Substitutions in a minibinder against an AHH domain-containing protein

The starting design was a 71-residue minibinder whose two helices, joined by a loop, lay across a mostly helical surface of the target, an AHH domain-containing protein.

Target sequence: MEKDWAHLQHERKKITSQVMLQQDLETCRAENKLKDEDELFEEAHHPTCVLARNLTAVGEPKPSSIHDPHHIIPGKGRFQQVRLVVTRLALHAHGIGINDPLNGAWLPRYKNDKGHWAGSEAPAHREIHRYNYESWIVNTFSSPMLPEQAMISRLQRVKHKLLHGGYPQKIIEKKDTSWSGQS

Starting binder sequence: MSAAERARLLARLERMIEHVIRKLERGEISPEVDDPSLSPEEKERRAQALLSEFLRWLRRFLAEVRADAAQ

The predicted pose of the binder on its target:
Amino acid sequence: MEKDWAHLQHERKKITSQVMLQQDLETCRAENKLKDEDELFEEAHHPTCVLARNLTAVGEPKPSSIHDPHHIIPGKGRFQQVRLVVTRLALHAHGIGINDPLNGAWLPRYKNDKGHWAGSEAPAHREIHRYNYESWIVNTFSSPMLPEQAMISRLQRVKHKLLHGGYPQKIIEKKDTSWSGQS
Amino acid sequence: MSAAERARLLARLERMIEHVIRKLERGEISPEVDDPSLSPEEKERRAQALLSEFLRWLRRFLAEVRADAAQ
Repeated sequence: MEKDWAHLQHERKKITSQVMLQQDLETCRAENKLKDEDELFEEAHHPTCVLARNLTAVGEPKPSSIHDPHHIIPGKGRFQQVRLVVTRLALHAHGIGINDPLNGAWLPRYKNDKGHWAGSEAPAHREIHRYNYESWIVNTFSSPMLPEQAMISRLQRVKHKLLHGGYPQKIIEKKDTSWSGQS
Repeated sequence: MSAAERARLLARLERMIEHVIRKLERGEISPEVDDPSLSPEEKERRAQALLSEFLRWLRRFLAEVRADAAQ
């Protein structure tokens, strides 16, 4: 009886937490539509738990302990930071924040974690911390005046390609400055 | 996309591009070169070349956005 009560209280807390996550995301999205350009552009992509909570809120919970939340469009990037500013401009022109789940995907953390049932074709998150990944993102999102639905569709297409192995092989290969980032 | 939606997009893009140009000109953001084979002096020269190239691109993009907004 006491164990059953503790279990029921635990389950009630889980349900309450999920509802709060969904409400928090809807509030965040409504606020983002009203934010000016400074506020959207200056939002940090860290801590990554914000993206993880937002993915959970749209029915994409963390698949396992070996998965990281990945920002499709990076907050800053590492190798092509200035060119990646264009991709943030394209995203934020529609009031979409950097931590919106449209900009997120769960990837296995390390190369040895690949093949997990929750995306057996996906690259490792550490495999795409690369120059060539950034080239692909710049190429994909550098059209300067995309309508909102086209932007959402491109994010969804990139996410699908990452999760199902449809991404260009180049993104997991060493730096190639001659590659335009085309699929 | 409606004319009103297009006008809002263009106005927002114009302000965002101006904001980024100002930060780059003031040195509040700057390109980084993450290449361990390069000396600090070589990294700085390449970063300045990237900055110049990107500012030219942004100014051209801003002009295109302004021209589209004036239609």

The structures and binding outcomes described here were all computed, not measured.

On the binder's first helix, L9 and L13 sat against target A93 and M145, M16 against target E37, L89 and H92, and V20 against target F41 and V85. Binder R15, H19 and K23 faced the acidic target residues E37, D38 and E42, while E32 and D34 in the binder's loop paired with target K76 and R78. The second helix laid F54 and W57 over a hydrophobic patch made of target V82, V85 and V86.

In the first trial, L9->D in the binder was expected to lower affinity for the target. The leucine had nestled among target A93, H94 and M145, and the variant could not be placed reliably on the target. A charged carboxylate probably suited this sheltered spot poorly.

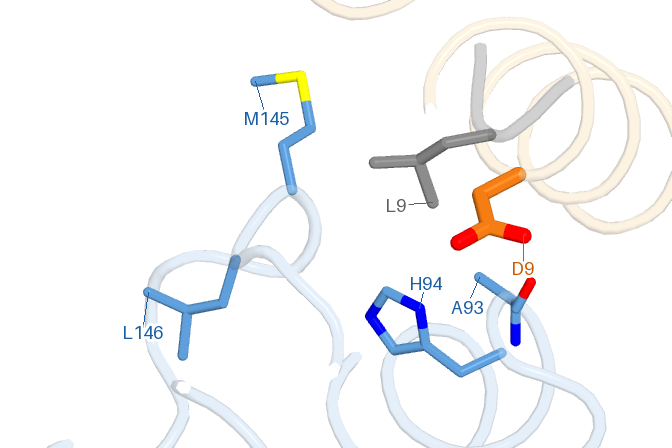
Binder L9->D beside target A93, H94 and M145, with the old side chain gray, the new one orange and target residues blue. Dashes in these pictures mark polar contacts in a single prediction; a bond that most other predictions lack is treated as absent in the text.

With the H19->N variant, binding was expected to stay level with the running best, still the starting design. The histidine had rested on target D38 and hydrogen-bonded to it, whereas asparagine only grazed target E37 and D38, and binder M16 gained contact with target A93. The hydrogen bond seemed dispensable, but the substitution was not kept.

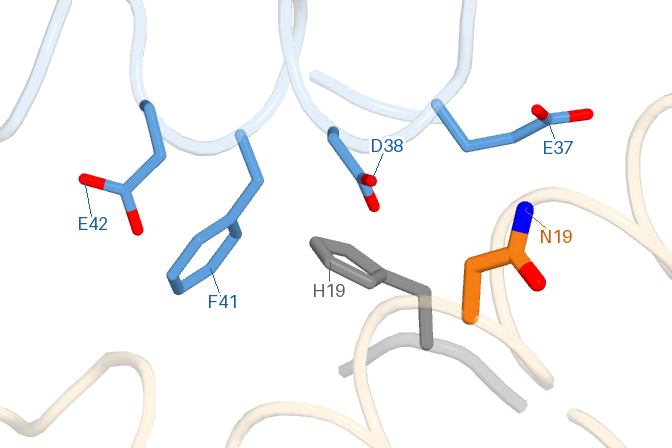
Binder H19->N near target E37, D38, F41 and E42.

Here H19->R and E32->Q together lowered predicted binding. The original residues had made a hydrogen bond to target D38 and a salt bridge to target K76, respectively. No dependable arrangement of the complex emerged for the variant, so neither substitution could be singled out.

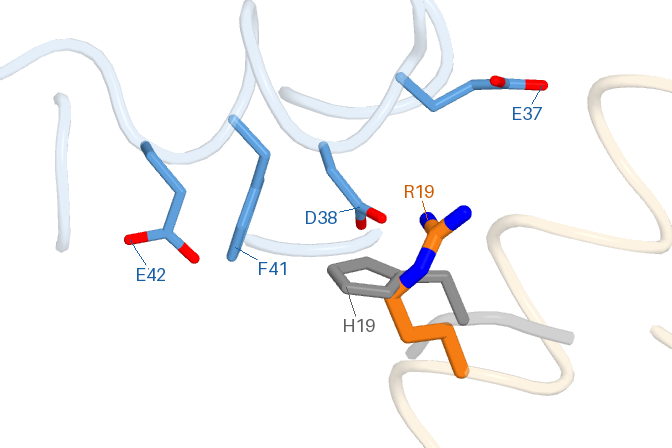
Binder H19->R with target E37, D38, F41 and E42.

Modeling of F54->M against the target placed it far above the running best. On the second helix, phenylalanine had covered target V82, V85 and V86, while methionine lay along Q81, V82 and V85. Binder W57 also reached target R83, and binder L58 met target V85. The flexible side chain may have let the helix settle better than the rigid ring had. This variant became the running best.

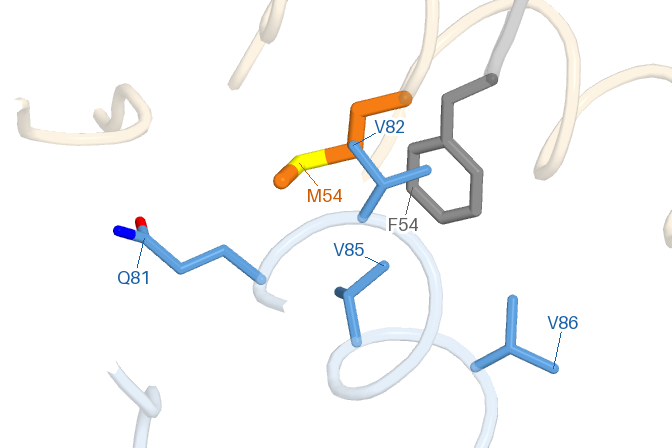
Binder F54->M among target Q81, V82, V85 and V86.

With V20->M, the binder's predicted hold on the target loosened. Both side chains touched target F41, but binder L9 lost target A93, and binder S30 lost a backbone hydrogen bond with target K76. The longer residue may have nudged the first helix without finding a new partner.

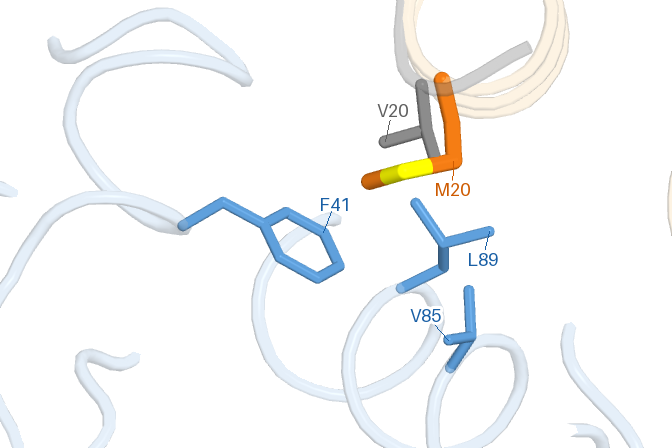
Binder V20->M beside target F41, V85 and L89.

The next trial modeled M1->I with E32->W, and the pair appeared to impair binding. At the binder's N-terminus, isoleucine stayed against target P147. In the loop, tryptophan kept a backbone hydrogen bond with target Q81 but gave up the packing and salt bridge with target K76. This trial alone could not divide the cost between the two.

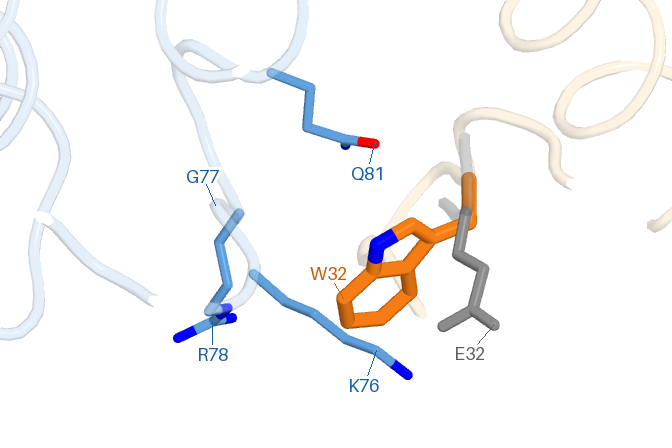
Binder E32->W near target K76, R78 and Q81.

R15->D in the binder was expected to reduce affinity. Arginine had leaned on target E37 and formed a salt bridge with it, whereas aspartate put a negative charge beside that same glutamate. Repulsion was the likely cause, although binder L9 also lost contact with target A93.

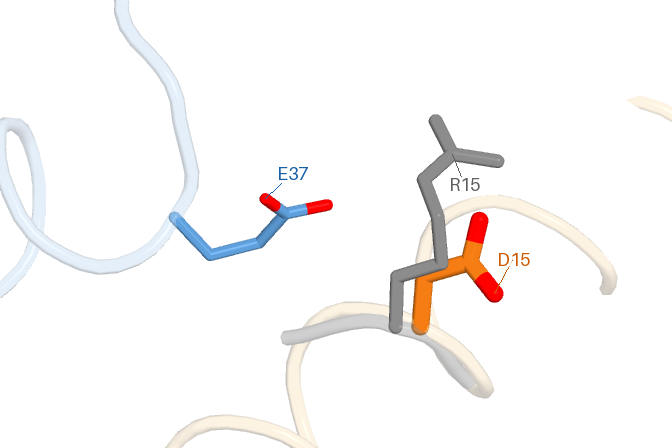
Binder R15->D opposite target E37.

Once R15->K and K23->R were combined, binding was expected to stay level with the running best. Binder K15 still touched target E37 but made no salt bridge, and binder R23 preserved the bridge to target E42. Avoiding like charge on this acidic stretch seemed to matter more than the exact pairing. Neither substitution was carried forward.

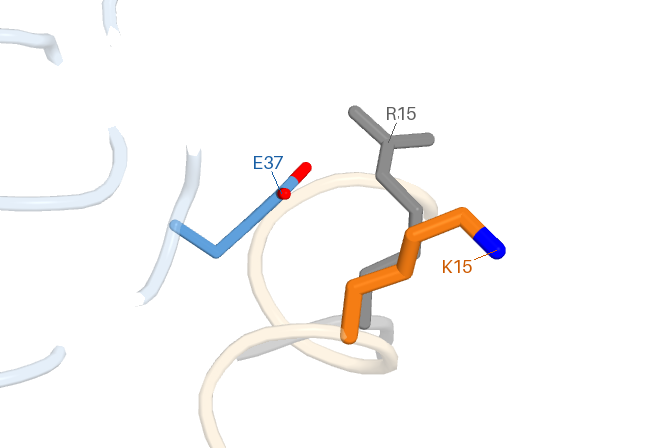
Binder R15->K opposite target E37.

Here L58->T lowered predicted binding sharply. Leucine on the second helix had pressed against target V85, but threonine scarcely reached V85 or V86, and binder M54 lost target V85 too. A short, polar side chain was probably poor cover for these valines.

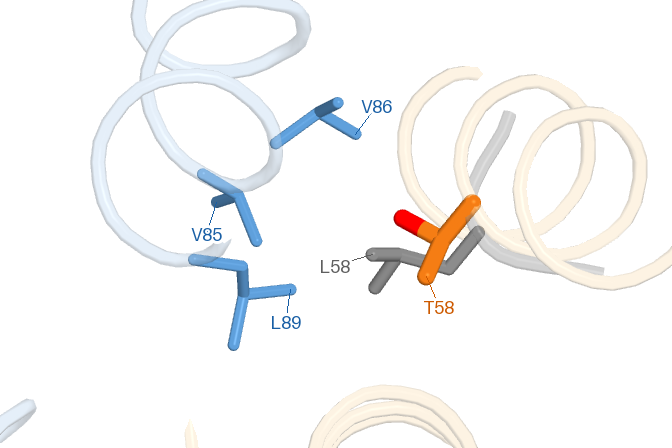
Binder L58->T beside target V85, V86 and L89.

The prediction for P31->F with E53->G placed the pair far below the running best. The loop proline had only brushed target K76 and Q81, while phenylalanine lay against Q81 and V82. Glycine gave up the glutamate's contact with target V82. Binder W57 gained target V86, but binder L9, E32 and M54 lost packing against target A93, K76 and Q81, respectively. Removing a proline and putting glycine in a helix could each have made the backbone too flexible, though their effects were not separated.

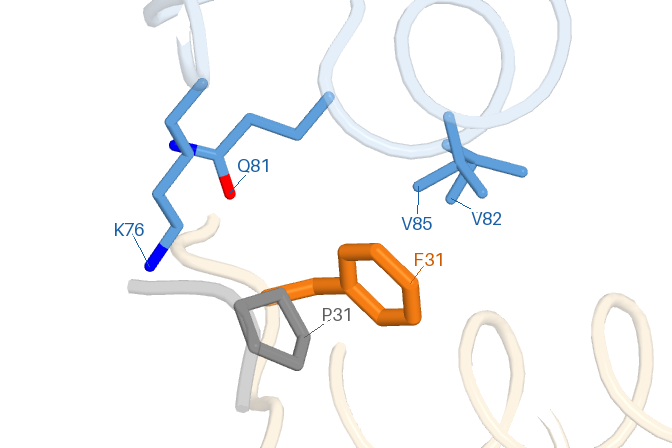
Binder P31->F near target K76, Q81, V82 and V85.

With M1->I alone, the modeled hold on the target loosened. Both residues rested on target P147, so the contacts did not explain the drop. The result did mean that the earlier decline with E32->W could not simply be blamed on tryptophan.

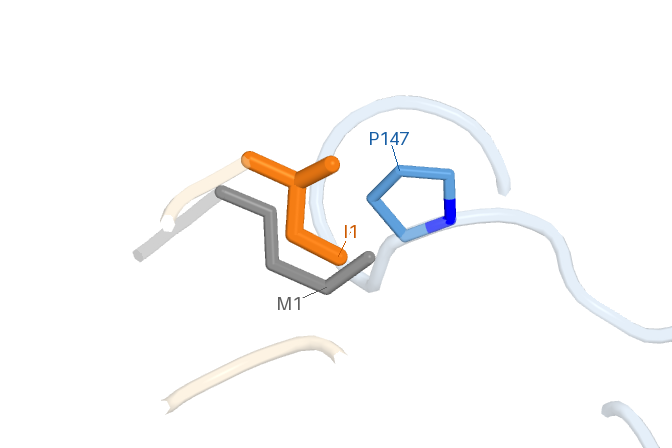
Binder M1->I next to target P147.

What was modeled next was E32->R, and it appeared to leave binding unaffected. The packing and salt bridge with target K76 disappeared, while the backbone hydrogen bond with target Q81 remained. Tolerance of a charge reversal suggested that this salt bridge contributed little. The running best kept E32.

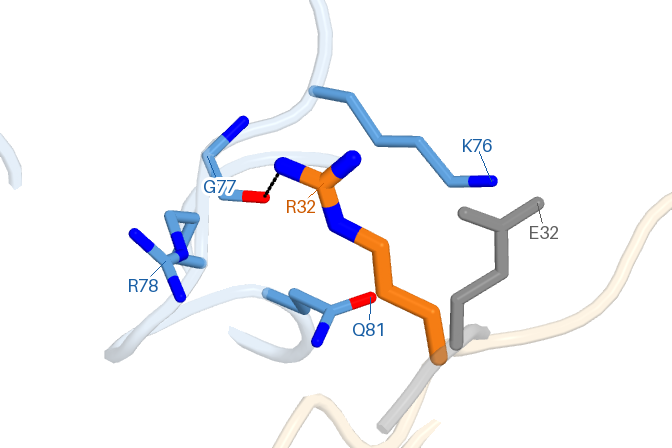
Binder E32->R near target K76, R78 and Q81.

W57->Y in the binder was expected to raise affinity for the target. Tyrosine retained the contacts with target V82 and R83 and added V86. Elsewhere, binder K23 gained packing against target E42, and binder I29 against target F41. The smaller aromatic ring may have fitted the valine patch more comfortably. Y57 joined M54 in the running best.

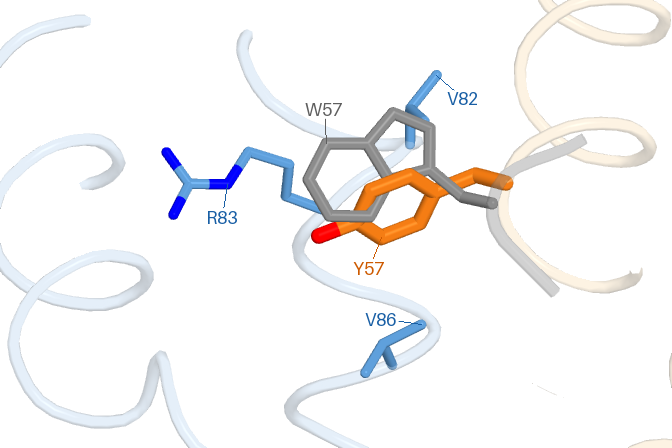
Binder W57->Y beside target V82, R83 and V86.

For the L9->N variant, binding was expected to decrease relative to the running best. Asparagine hydrogen-bonded to target H94 but surrendered the leucine's packing against target A93, H94 and M145. Binder L13 gained target L89, and binder K23 lost its packing on target E42. Taken with L9->D, this pointed to a site that preferred a hydrophobic side chain even when a polar one found a partner.

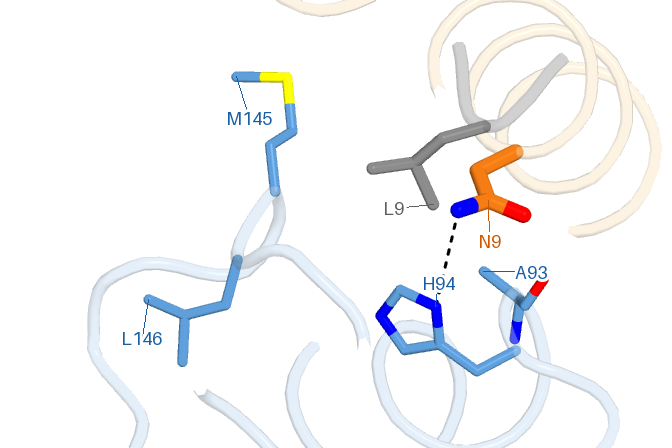
Binder L9->N among target A93, H94, M145 and L146.

Here R12->L lowered predicted binding. Leucine still touched target A93 but could not replace the arginine's hydrogen bond to the backbone of target K35. Binder L13 and K23 also lost packing against target A93 and E42, respectively. This first-helix position seemed to benefit from a long hydrogen-bond donor.

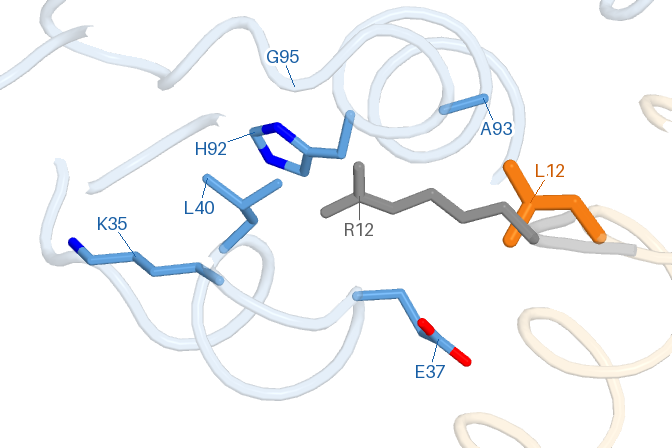
Binder R12->L near target K35, E37, H92 and A93.

Modeling of M16->V placed it far below the running best. Methionine had spanned target E37, L89, H92 and A93, whereas valine reached only E37 and L89. Binder R12 shifted from target A93 into a salt bridge with target E37, which evidently did not compensate. The short, branched residue probably left the space between the target's helices underfilled.

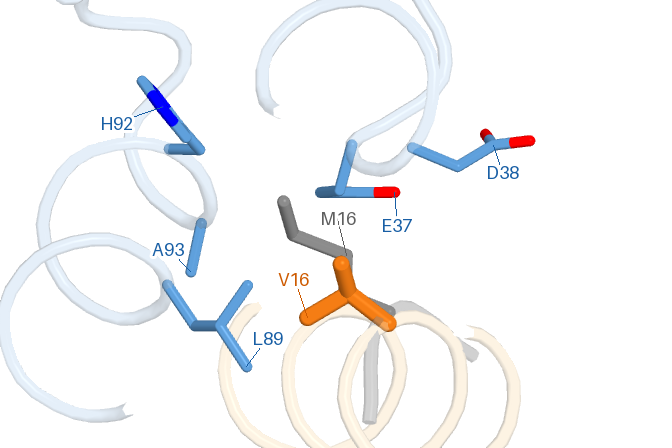
Binder M16->V among target E37, L89, H92 and A93.

With I17->T and D68->A, the predicted hold on the target tightened. On the first helix, threonine settled against target L89, which isoleucine had hardly met. Near the end of the second, alanine touched target M145 as aspartate had. Binder L13 and V65 also gained target M145, while binder I29 lost target F41. Removing a charge beside the methionine may have helped, but neither substitution was tested alone. Both entered the running best.

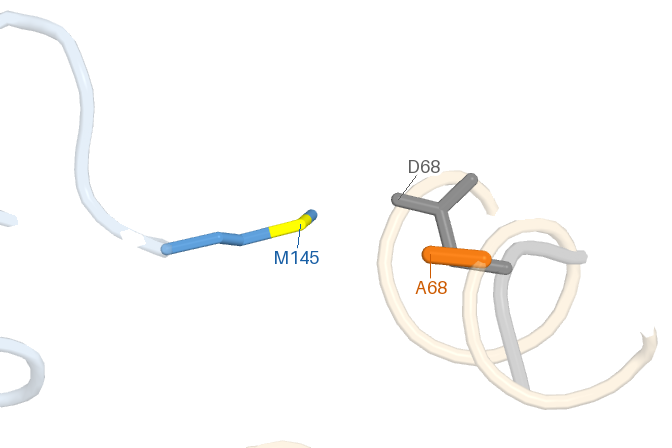
Binder D68->A next to target M145.

R12->K and H19->R were modeled together and appeared to leave binding unaffected. Binder R12 had hydrogen-bonded to the backbone of target N32, K33 and K35. Lysine instead bonded to the backbone of target A93 and lay against E37 and A93. Binder R19 still touched target D38, but traded the histidine's hydrogen bond there for salt bridges with target D36 and E37. One set of polar contacts apparently stood in for another, and the pair was not kept.

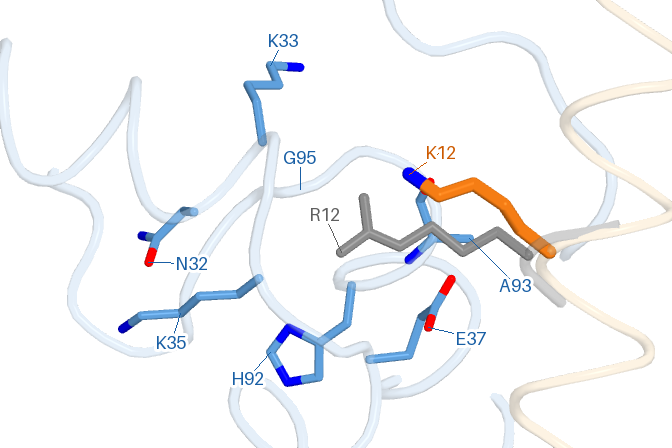
Binder R12->K near target N32, K33, K35, E37 and A93.

The best design overall carried I17->T, F54->M, W57->Y and D68->A. It ranked far above the start in predicted binding, and its interface was modeled with confidence.

Final binder sequence: MSAAERARLLARLERMTEHVIRKLERGEISPEVDDPSLSPEEKERRAQALLSEMLRYLRRFLAEVRAAAAQ

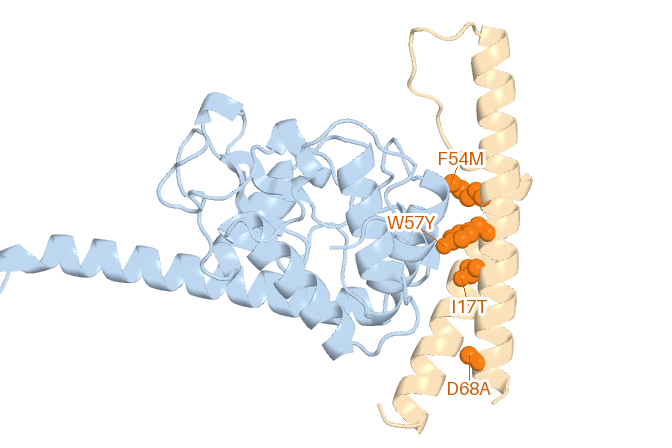
The whole final complex, with the target pale blue, the binder pale orange and the side chains that differ from the start as orange spheres.

The predictions favored a binder that covered two hydrophobic regions of the target. Around target L89, A93, H94 and M145, they preferred leucine at binder position 9 and the long reach of methionine at 16, with T17 and A68 favored as a pair. Over target V82, V85 and V86, they preferred flexible methionine at binder position 54, tyrosine at 57 and leucine at 58, so fit appeared to count for more than bulk. On the polar edge, they favored a long hydrogen-bond donor at binder position 12 and a basic residue at 15, facing target E37. Binder positions 19 and 32 tolerated some variation.

The binder substitutions that the predictions disfavored were polar residues at 9 and 58, a short side chain at 16, an acid at 15, leucine at 12, methionine at 20, isoleucine at 1, and the combination of P31->F with E53->G.